# Single substitutions in a minibinder against a Bacillaceae sulfate permease

The target was a sulfate permease from Bacillaceae, possibly a single domain of the protein. The site comprised a strand near the N-terminus, the loop and strand following it, and the end of a nearby helix with its adjoining loop.

Target sequence: MKVTSTFDVAVDRRTYFVTGQVFFASVTDLIEAFDLKESAKEVVIDLTHAHVWDDSAVAAIDKIVIKLRENGTVVRLHGLNAPSSHLIDKLAVHKQEGAKLSGH

Starting binder, 91 residues: PSLFDQIAAIFDKYVEKLKTATKDEAREIMKDFASELRDLLKGKERYRVIIEEEYDGPYNLNVGFNLYEYEDPYTMKYIGEKKAYVKLKPQ

Folding the sequences together gives this model.
Amino acid sequence: MKVTSTFDVAVDRRTYFVTGQVFFASVTDLIEAFDLKESAKEVVIDLTHAHVWDDSAVAAIDKIVIKLRENGTVVRLHGLNAPSSHLIDKLAVHKQEGAKLSGH
Amino acid sequence: PSLFDQIAAIFDKYVEKLKTATKDEAREIMKDFASELRDLLKGKERYRVIIEEEYDGPYNLNVGFNLYEYEDPYTMKYIGEKKAYVKLKPQ
Repeated sequence: MKVTSTFDVAVDRRTYFVTGQVFFASVTDLIEAFDLKESAKEVVIDLTHAHVWDDSAVAAIDKIVIKLRENGTVVRLHGLNAPSSHLIDKLAVHKQEGAKLSGH
Repeated sequence: PSLFDQIAAIFDKYVEKLKTATKDEAREIMKDFASELRDLLKGKERYRVIIEEEYDGPYNLNVGFNLYEYEDPYTMKYIGEKKAYVKLKPQ
């Protein structure tokens, strides 16, 4: 599992490219690859070449999204394959209607 | 000097700082690089700079920039790039 990033200076947008297998054994490396203290205008997480295998991987992605959004950053996921998107939709807290509480 | 040469000189300055940096320090150094480029590019909106970062293990960092110029609102011409490899300090 590899994470690279680009930063588009003009639009204040960071894009993280996640490549490879994302599962319980790689989630620590995944989280550490992101600068969760960054307050860029926008962050895109590109998962086109990633395979999200389990609920630990979904939880790690969810944590990253929530943490970046706490900085006021607009966060988008891009390039999910159908199996990974389905799992993320079912388990991700940031997309569930019942999770809209204060502090969101 | 050309815009590319100006950006490359700034890049080289920040690469030197990276040679003695930890991972957390490297993140701040790269934000400072982006900020200095933003200031340089004020009034030069037809140019776009993309900064690239890649870790190969916990202490090996590949960094670079790509310079583009807009030919029209949706087409960018590649001008050039520069890359560097640095070994960061352990925490």

In the starting design, binder strand 1 paired with target Ser5, Phe7 and Val9 through backbone hydrogen bonds, while binder helix 2 reached target Glu32, Phe34, Asp35 and Glu38. All structures and binding effects were model predictions, and experiments might show otherwise.

## Round 1: I51T

I51T made predicted binding far weaker. Binder Ile51, in strand 1, had hydrogen-bonded to the backbone of target Phe7 and rested against target Phe7 and Val9. Threonine yielded no reliable bound structure, suggesting that a smaller, polar side chain suited this hydrophobic patch poorly.

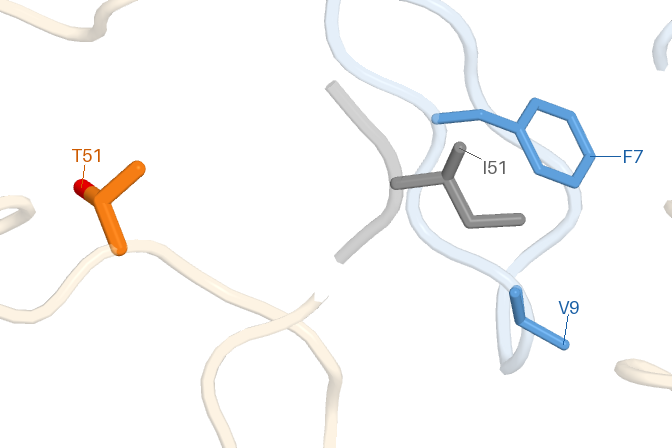
I51T superimposed on the earlier pose, with the old side chain gray, the new one orange, and target Phe7 and Val9 blue. Throughout, dashed lines are the polar contacts of just the one model drawn; only those that persist from model to model count as bonds in the text.

## Round 2: R27Y

The R27Y variant was assessed next, and its computed binding was weaker than that of the current lead, still the starting design. Binder Arg27, in helix 2, had hydrogen-bonded to the backbones of target Glu32 and Phe34. Tyrosine kept the first bond and the packing against target Asp35, but probably could not replace arginine's several hydrogen-bond donors.

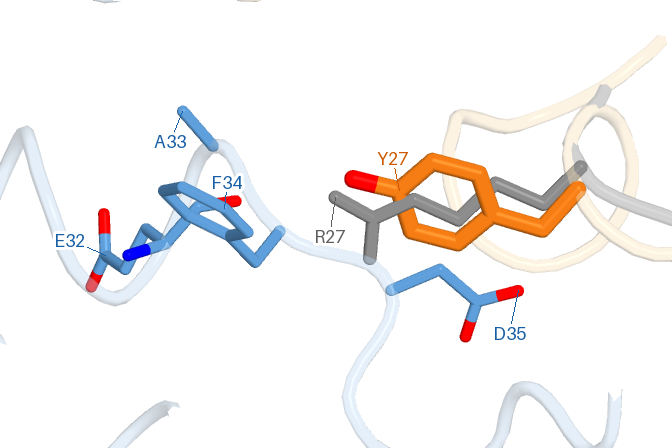
R27Y with target Glu32, Ala33, Phe34 and Asp35.

## Round 3: T75S

T75S amounted to an upgrade in predicted binding, and the variant became the current lead. Neither residue at this strand 3 position made a persistent target contact. Elsewhere, binder Arg38 gained a hydrogen bond to the backbone of target Val9, while binder Arg27 lost its bond to target Phe34. The benefit was presumably indirect.

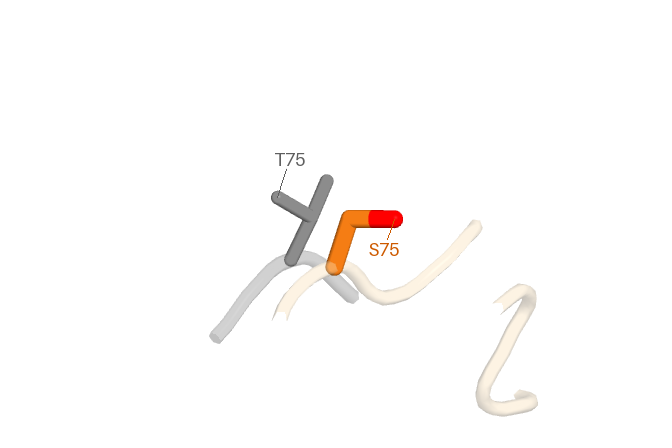
T75S, with no target residue close enough to draw.

## Round 4: Y85N

When modelled, Y85N appeared to leave binding about the same, and it was not retained. Binder position 85, in strand 3, did not engage the target with either side chain. The bond from binder Arg38 to target Val9 disappeared without evident cost.

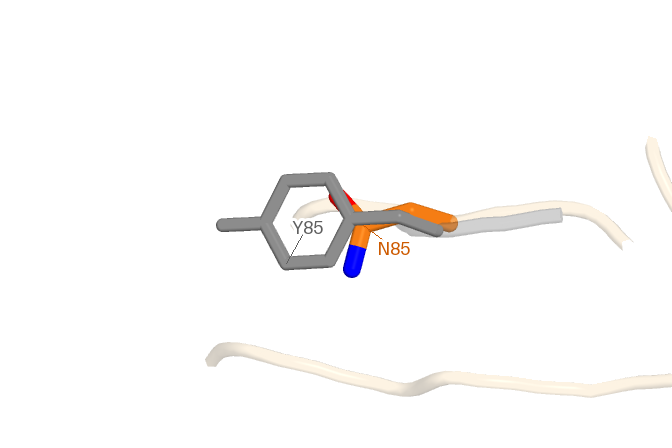
Y85N, with no target residue in drawing range.

## Round 5: E28D

With E28D, the computed interface was likely worse than the current lead's. Shortening this helix 2 side chain removed a close approach to the like-charged target Asp35. However, binder Arg27 traded its bond to the backbone of target Ala33 for one to target Phe34, and binder Arg38 released target Val9. These shifts may have outweighed any electrostatic relief.

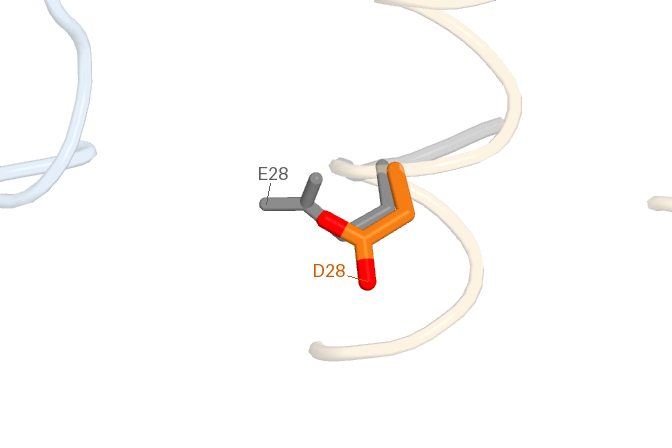
E28D, with the old binder superimposed on the new pose and no target residue near enough to show.

## Round 6: V49Y

V49Y severely compromised predicted affinity. Binder Val49, in strand 1, had met target Val9 through both a backbone hydrogen bond and packing. The variant could not be placed on the target with confidence, perhaps because the aromatic ring was too bulky for this end of the paired strands.

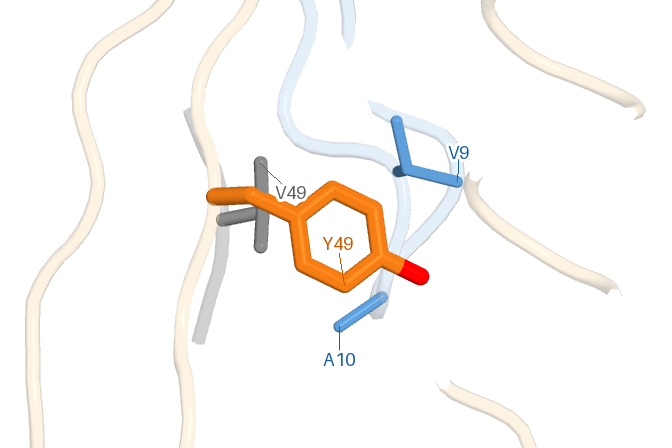
V49Y with target Val9 and Ala10.

## Round 7: I51M

I51M made modelled binding much weaker. Methionine preserved the backbone bond to target Phe7 and the packing against target Phe7 and Val9, although binder Arg27 and Arg38 lost their bonds to target Ala33 and Val9, respectively. Hydrophobicity alone seemed insufficient, and isoleucine's branched, strand-favoring shape probably mattered too.

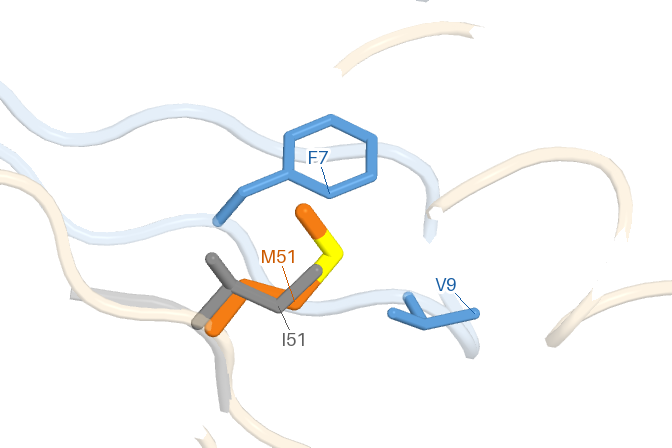
I51M with target Phe7 and Val9.

## Round 8: V49P

The V49P variant was predicted to bind more strongly than the current lead, and the substitution was carried forward alongside T75S. Proline kept the packing and backbone bond with target Val9; although it lacks an amide hydrogen, its carbonyl can still accept a bond. Binder Leu37 gained contact with target Val9, while binder Arg38 lost its bond there. The compact ring may have steadied the backbone in a suitable conformation.

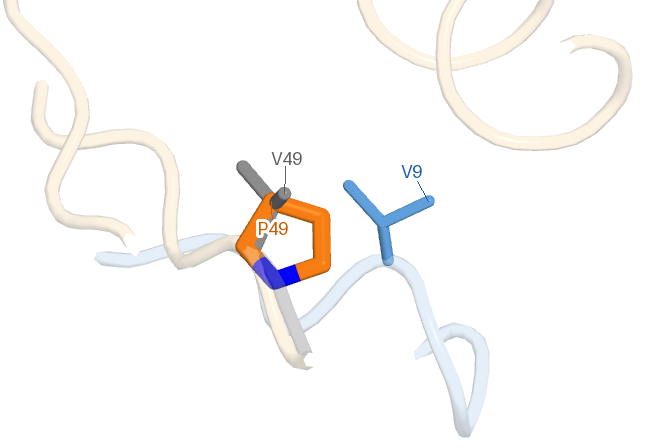
V49P with target Val9.

## Round 9: M76G

M76G was a large downgrade in expected binding. Neither residue at this strand 3 position touched the target consistently, though binder Arg27 lost its bond to target Ala33. The contacts hardly explained so large an effect; flexible glycine may have loosened the binder's own sheet.

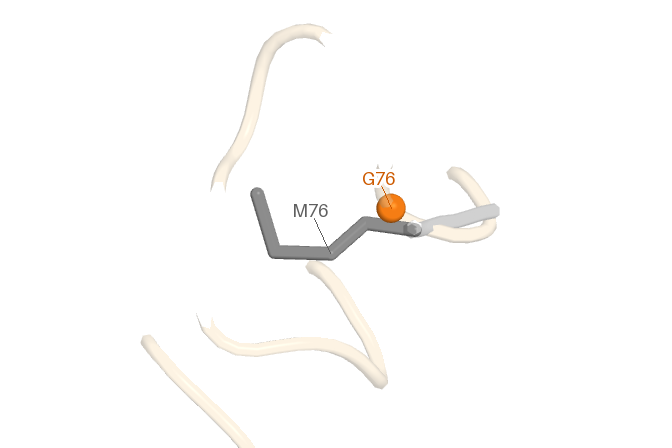
M76G, with no target residue near enough to appear.

## Round 10: E53D

In the model, E53D appeared to impair binding. Like binder Glu53 in strand 1, aspartate paired with the backbone of target Ser5 and formed a salt bridge with target Arg14. It even added a hydrogen bond to that serine, so the contacts did not account for the decline.

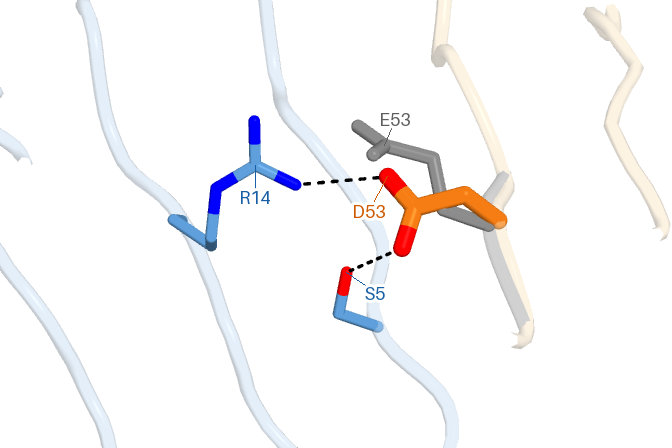
E53D with target Ser5 and Arg14.

## Round 11: Y85N

Y85N, now made on the lead carrying T75S and V49P, gave a computed interface that was likely worse. Binder position 85 again made no lasting target contact, but this time binder Arg27 lost its bond to target Ala33. The contrast with round 4 suggested that a substitution's effect can depend on the rest of the sequence.

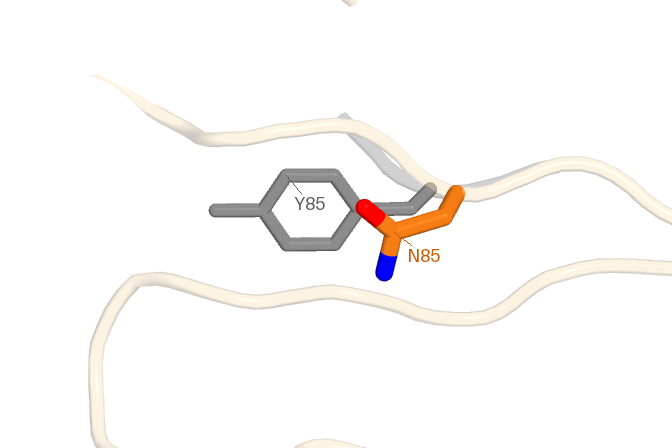
Y85N, again with no target residue in drawing range.

## Round 12: D5E

D5E largely spared predicted affinity, and the current lead was kept. This binder position in helix 1 had no stable target contact before or after, consistent with a charge-preserving change outside the interface.

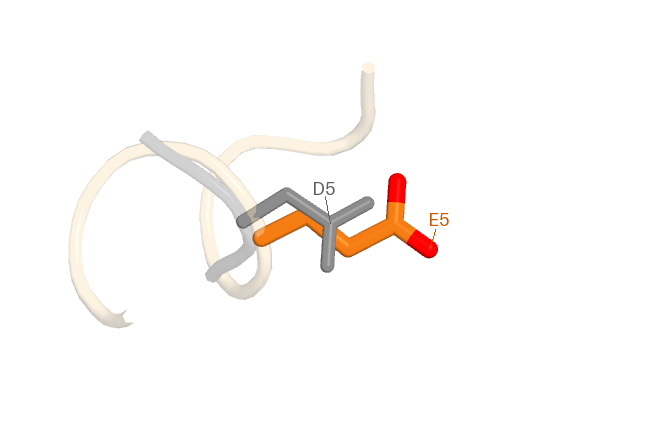
D5E, with no target residue close enough to show.

## Round 13: R38V

R38V made computed binding far weaker. In the current lead, binder Arg38 of helix 2 formed a salt bridge with target Asp12. Valine instead lay against target Val9, and binder Arg27 switched from target Ala33 to Phe34. The added nonpolar contact apparently could not compensate for the lost charge pair.

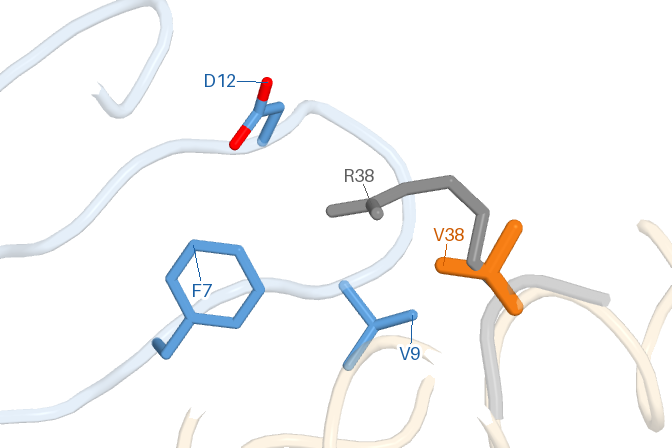
R38V with target Phe7, Val9 and Asp12.

## Round 14: R27L

For the R27L variant, predicted binding fell far below that of the current lead. Binder Arg27 had bonded to the backbones of target Glu32 and Ala33 and leaned on target Asp35; leucine sustained none of these contacts. Carbonyls at a helix end welcome hydrogen-bond donors, which may explain why leucine, with none in its side chain, was costlier than tyrosine had been.

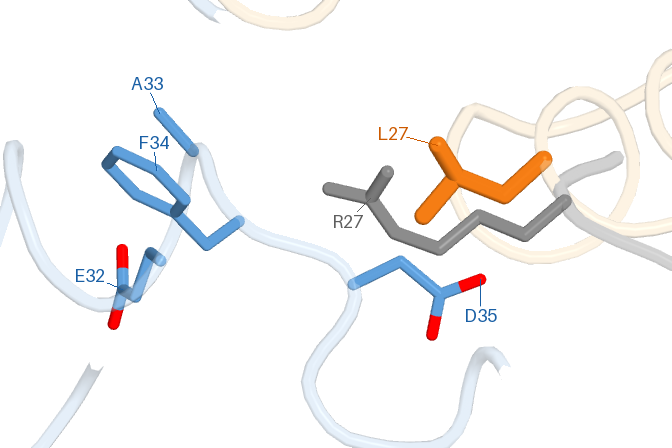
R27L with target Glu32, Ala33, Phe34 and Asp35.

## Round 15: K31G

K31G was roughly neutral for modelled binding and was not adopted. Binder Lys31, in helix 2, had formed a salt bridge with target Asp35 and touched target Glu38, whereas glycine did neither. The bridge may have contributed little, or its loss may have been offset because binder Glu28 no longer approached target Asp35.

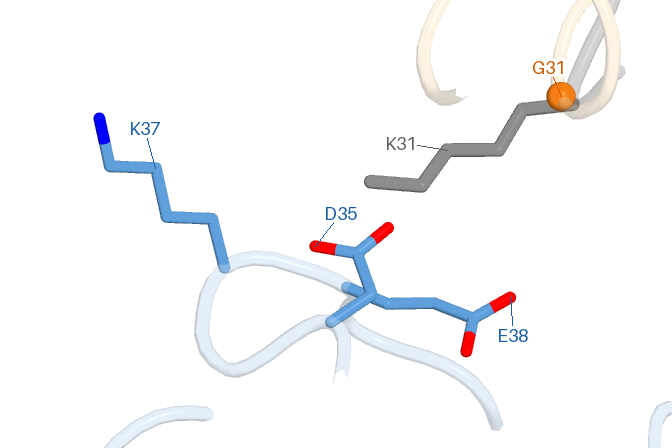
K31G with target Asp35, Lys37 and Glu38.

## Round 16: R48E

As modelled, R48E appeared to impair binding greatly. Binder Arg48, in strand 1, had formed a salt bridge with target Asp8, despite lying near target Arg13. Glutamate placed a negative charge against that aspartate, probably turning attraction into repulsion. Binder Arg27 also lost its bond to target Ala33.

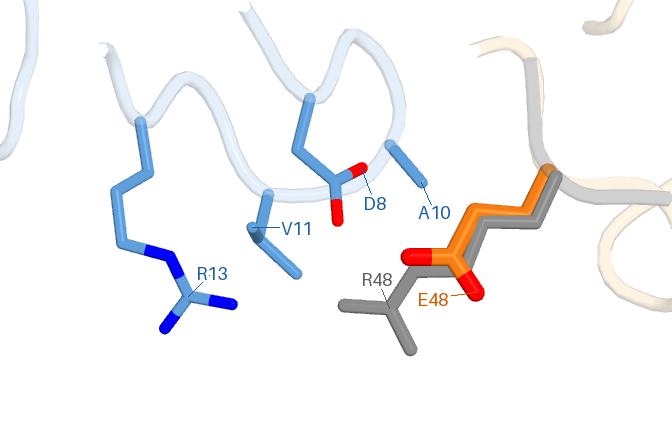
R48E with target Asp8, Ala10, Val11 and Arg13.

## Round 17: I51R

With I51R, the predicted interface was likely far worse than the current lead's. Binder Ile51 had sat against target Phe7 and Val9, but arginine produced no dependable complex. Burying a long, charged side chain on that nonpolar surface was presumably too costly.

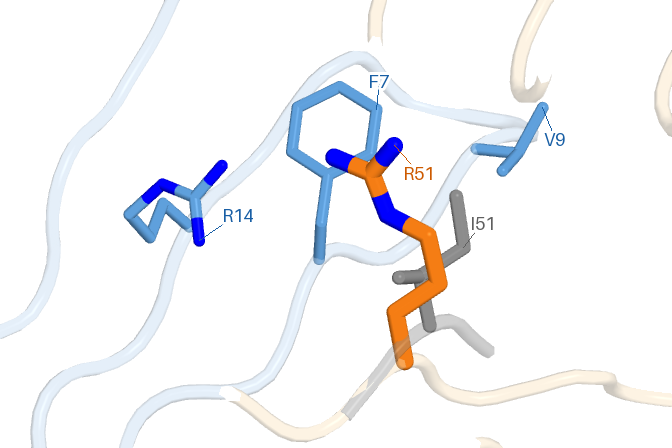
I51R with target Phe7, Val9 and Arg14.

## Round 18: R38Y

R38Y sharply reduced expected affinity, and the variant's position on the target was uncertain. Like valine, tyrosine lacked the charge with which binder Arg38 had paired with target Asp12, supporting the inference that this salt bridge mattered.

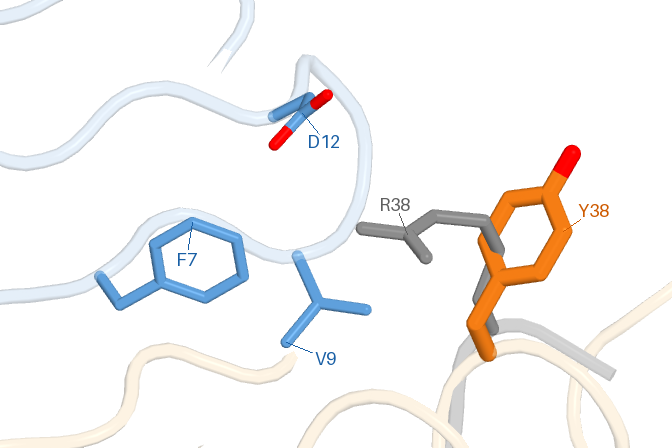
R38Y with target Phe7, Val9 and Asp12.

## Round 19: E54R

E54R made predicted binding weaker. Both side chains at this strand 1 position rested on target Thr4, but binder Arg27 lost its bond to target Ala33. A positive charge may also have been unwelcome near target Lys2, which had paired with binder Glu54 in the starting design.

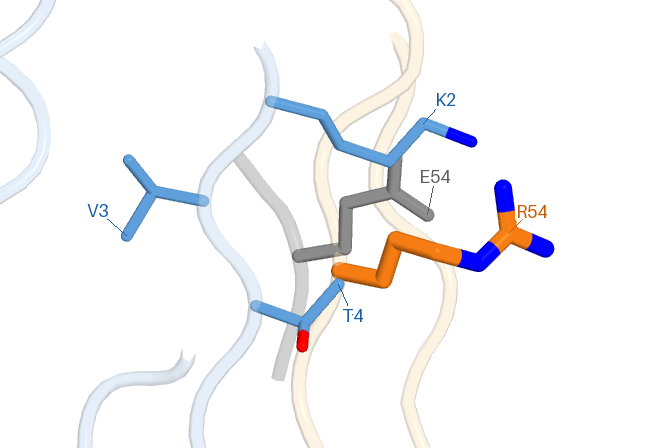
E54R with target Lys2, Val3 and Thr4.

## Final design and target preferences

The best design carried T75S and V49P. It had a confidently modelled interface and was predicted to bind far better than the starting design.

Final sequence: PSLFDQIAAIFDKYVEKLKTATKDEAREIMKDFASELRDLLKGKERYRPIIEEEYDGPYNLNVGFNLYEYEDPYSMKYIGEKKAYVKLKPQ

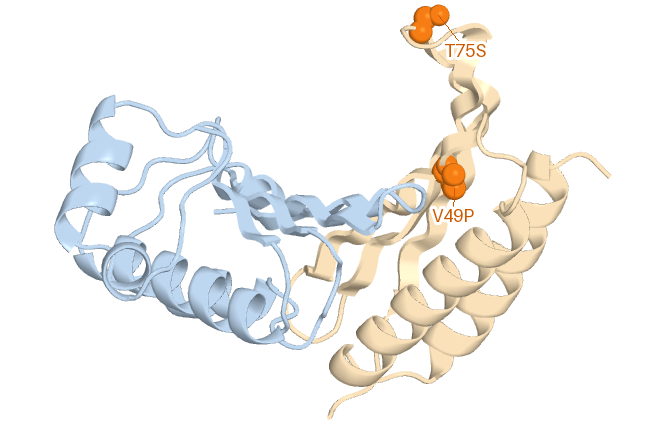
The final complex, with the target pale blue, the binder pale orange, and side chains differing from the start as orange spheres.

The predictions favored a binder strand paired with target Ser5, Phe7 and Val9. Along it, binder position 51 preferred hydrophobic, branched isoleucine over threonine, methionine or arginine, and position 49 preferred compact proline over valine, with bulky tyrosine far behind. Glutamate fared better than aspartate at binder position 53 and better than arginine at 54.

Around this strand, the models favored three binder arginines: Arg27 donating hydrogen bonds to the backbone of target Glu32 and Ala33, Arg38 pairing with target Asp12, and Arg48 pairing with target Asp8. Every uncharged or acidic replacement tried for them lowered predicted binding, whereas the salt bridge from binder Lys31 appeared dispensable.

Elsewhere in the binder, the predictions favored serine at 75 and argued against glycine at 76, aspartate at 28 and, in the final sequence, asparagine at 85, so even residues without direct target contact called for care.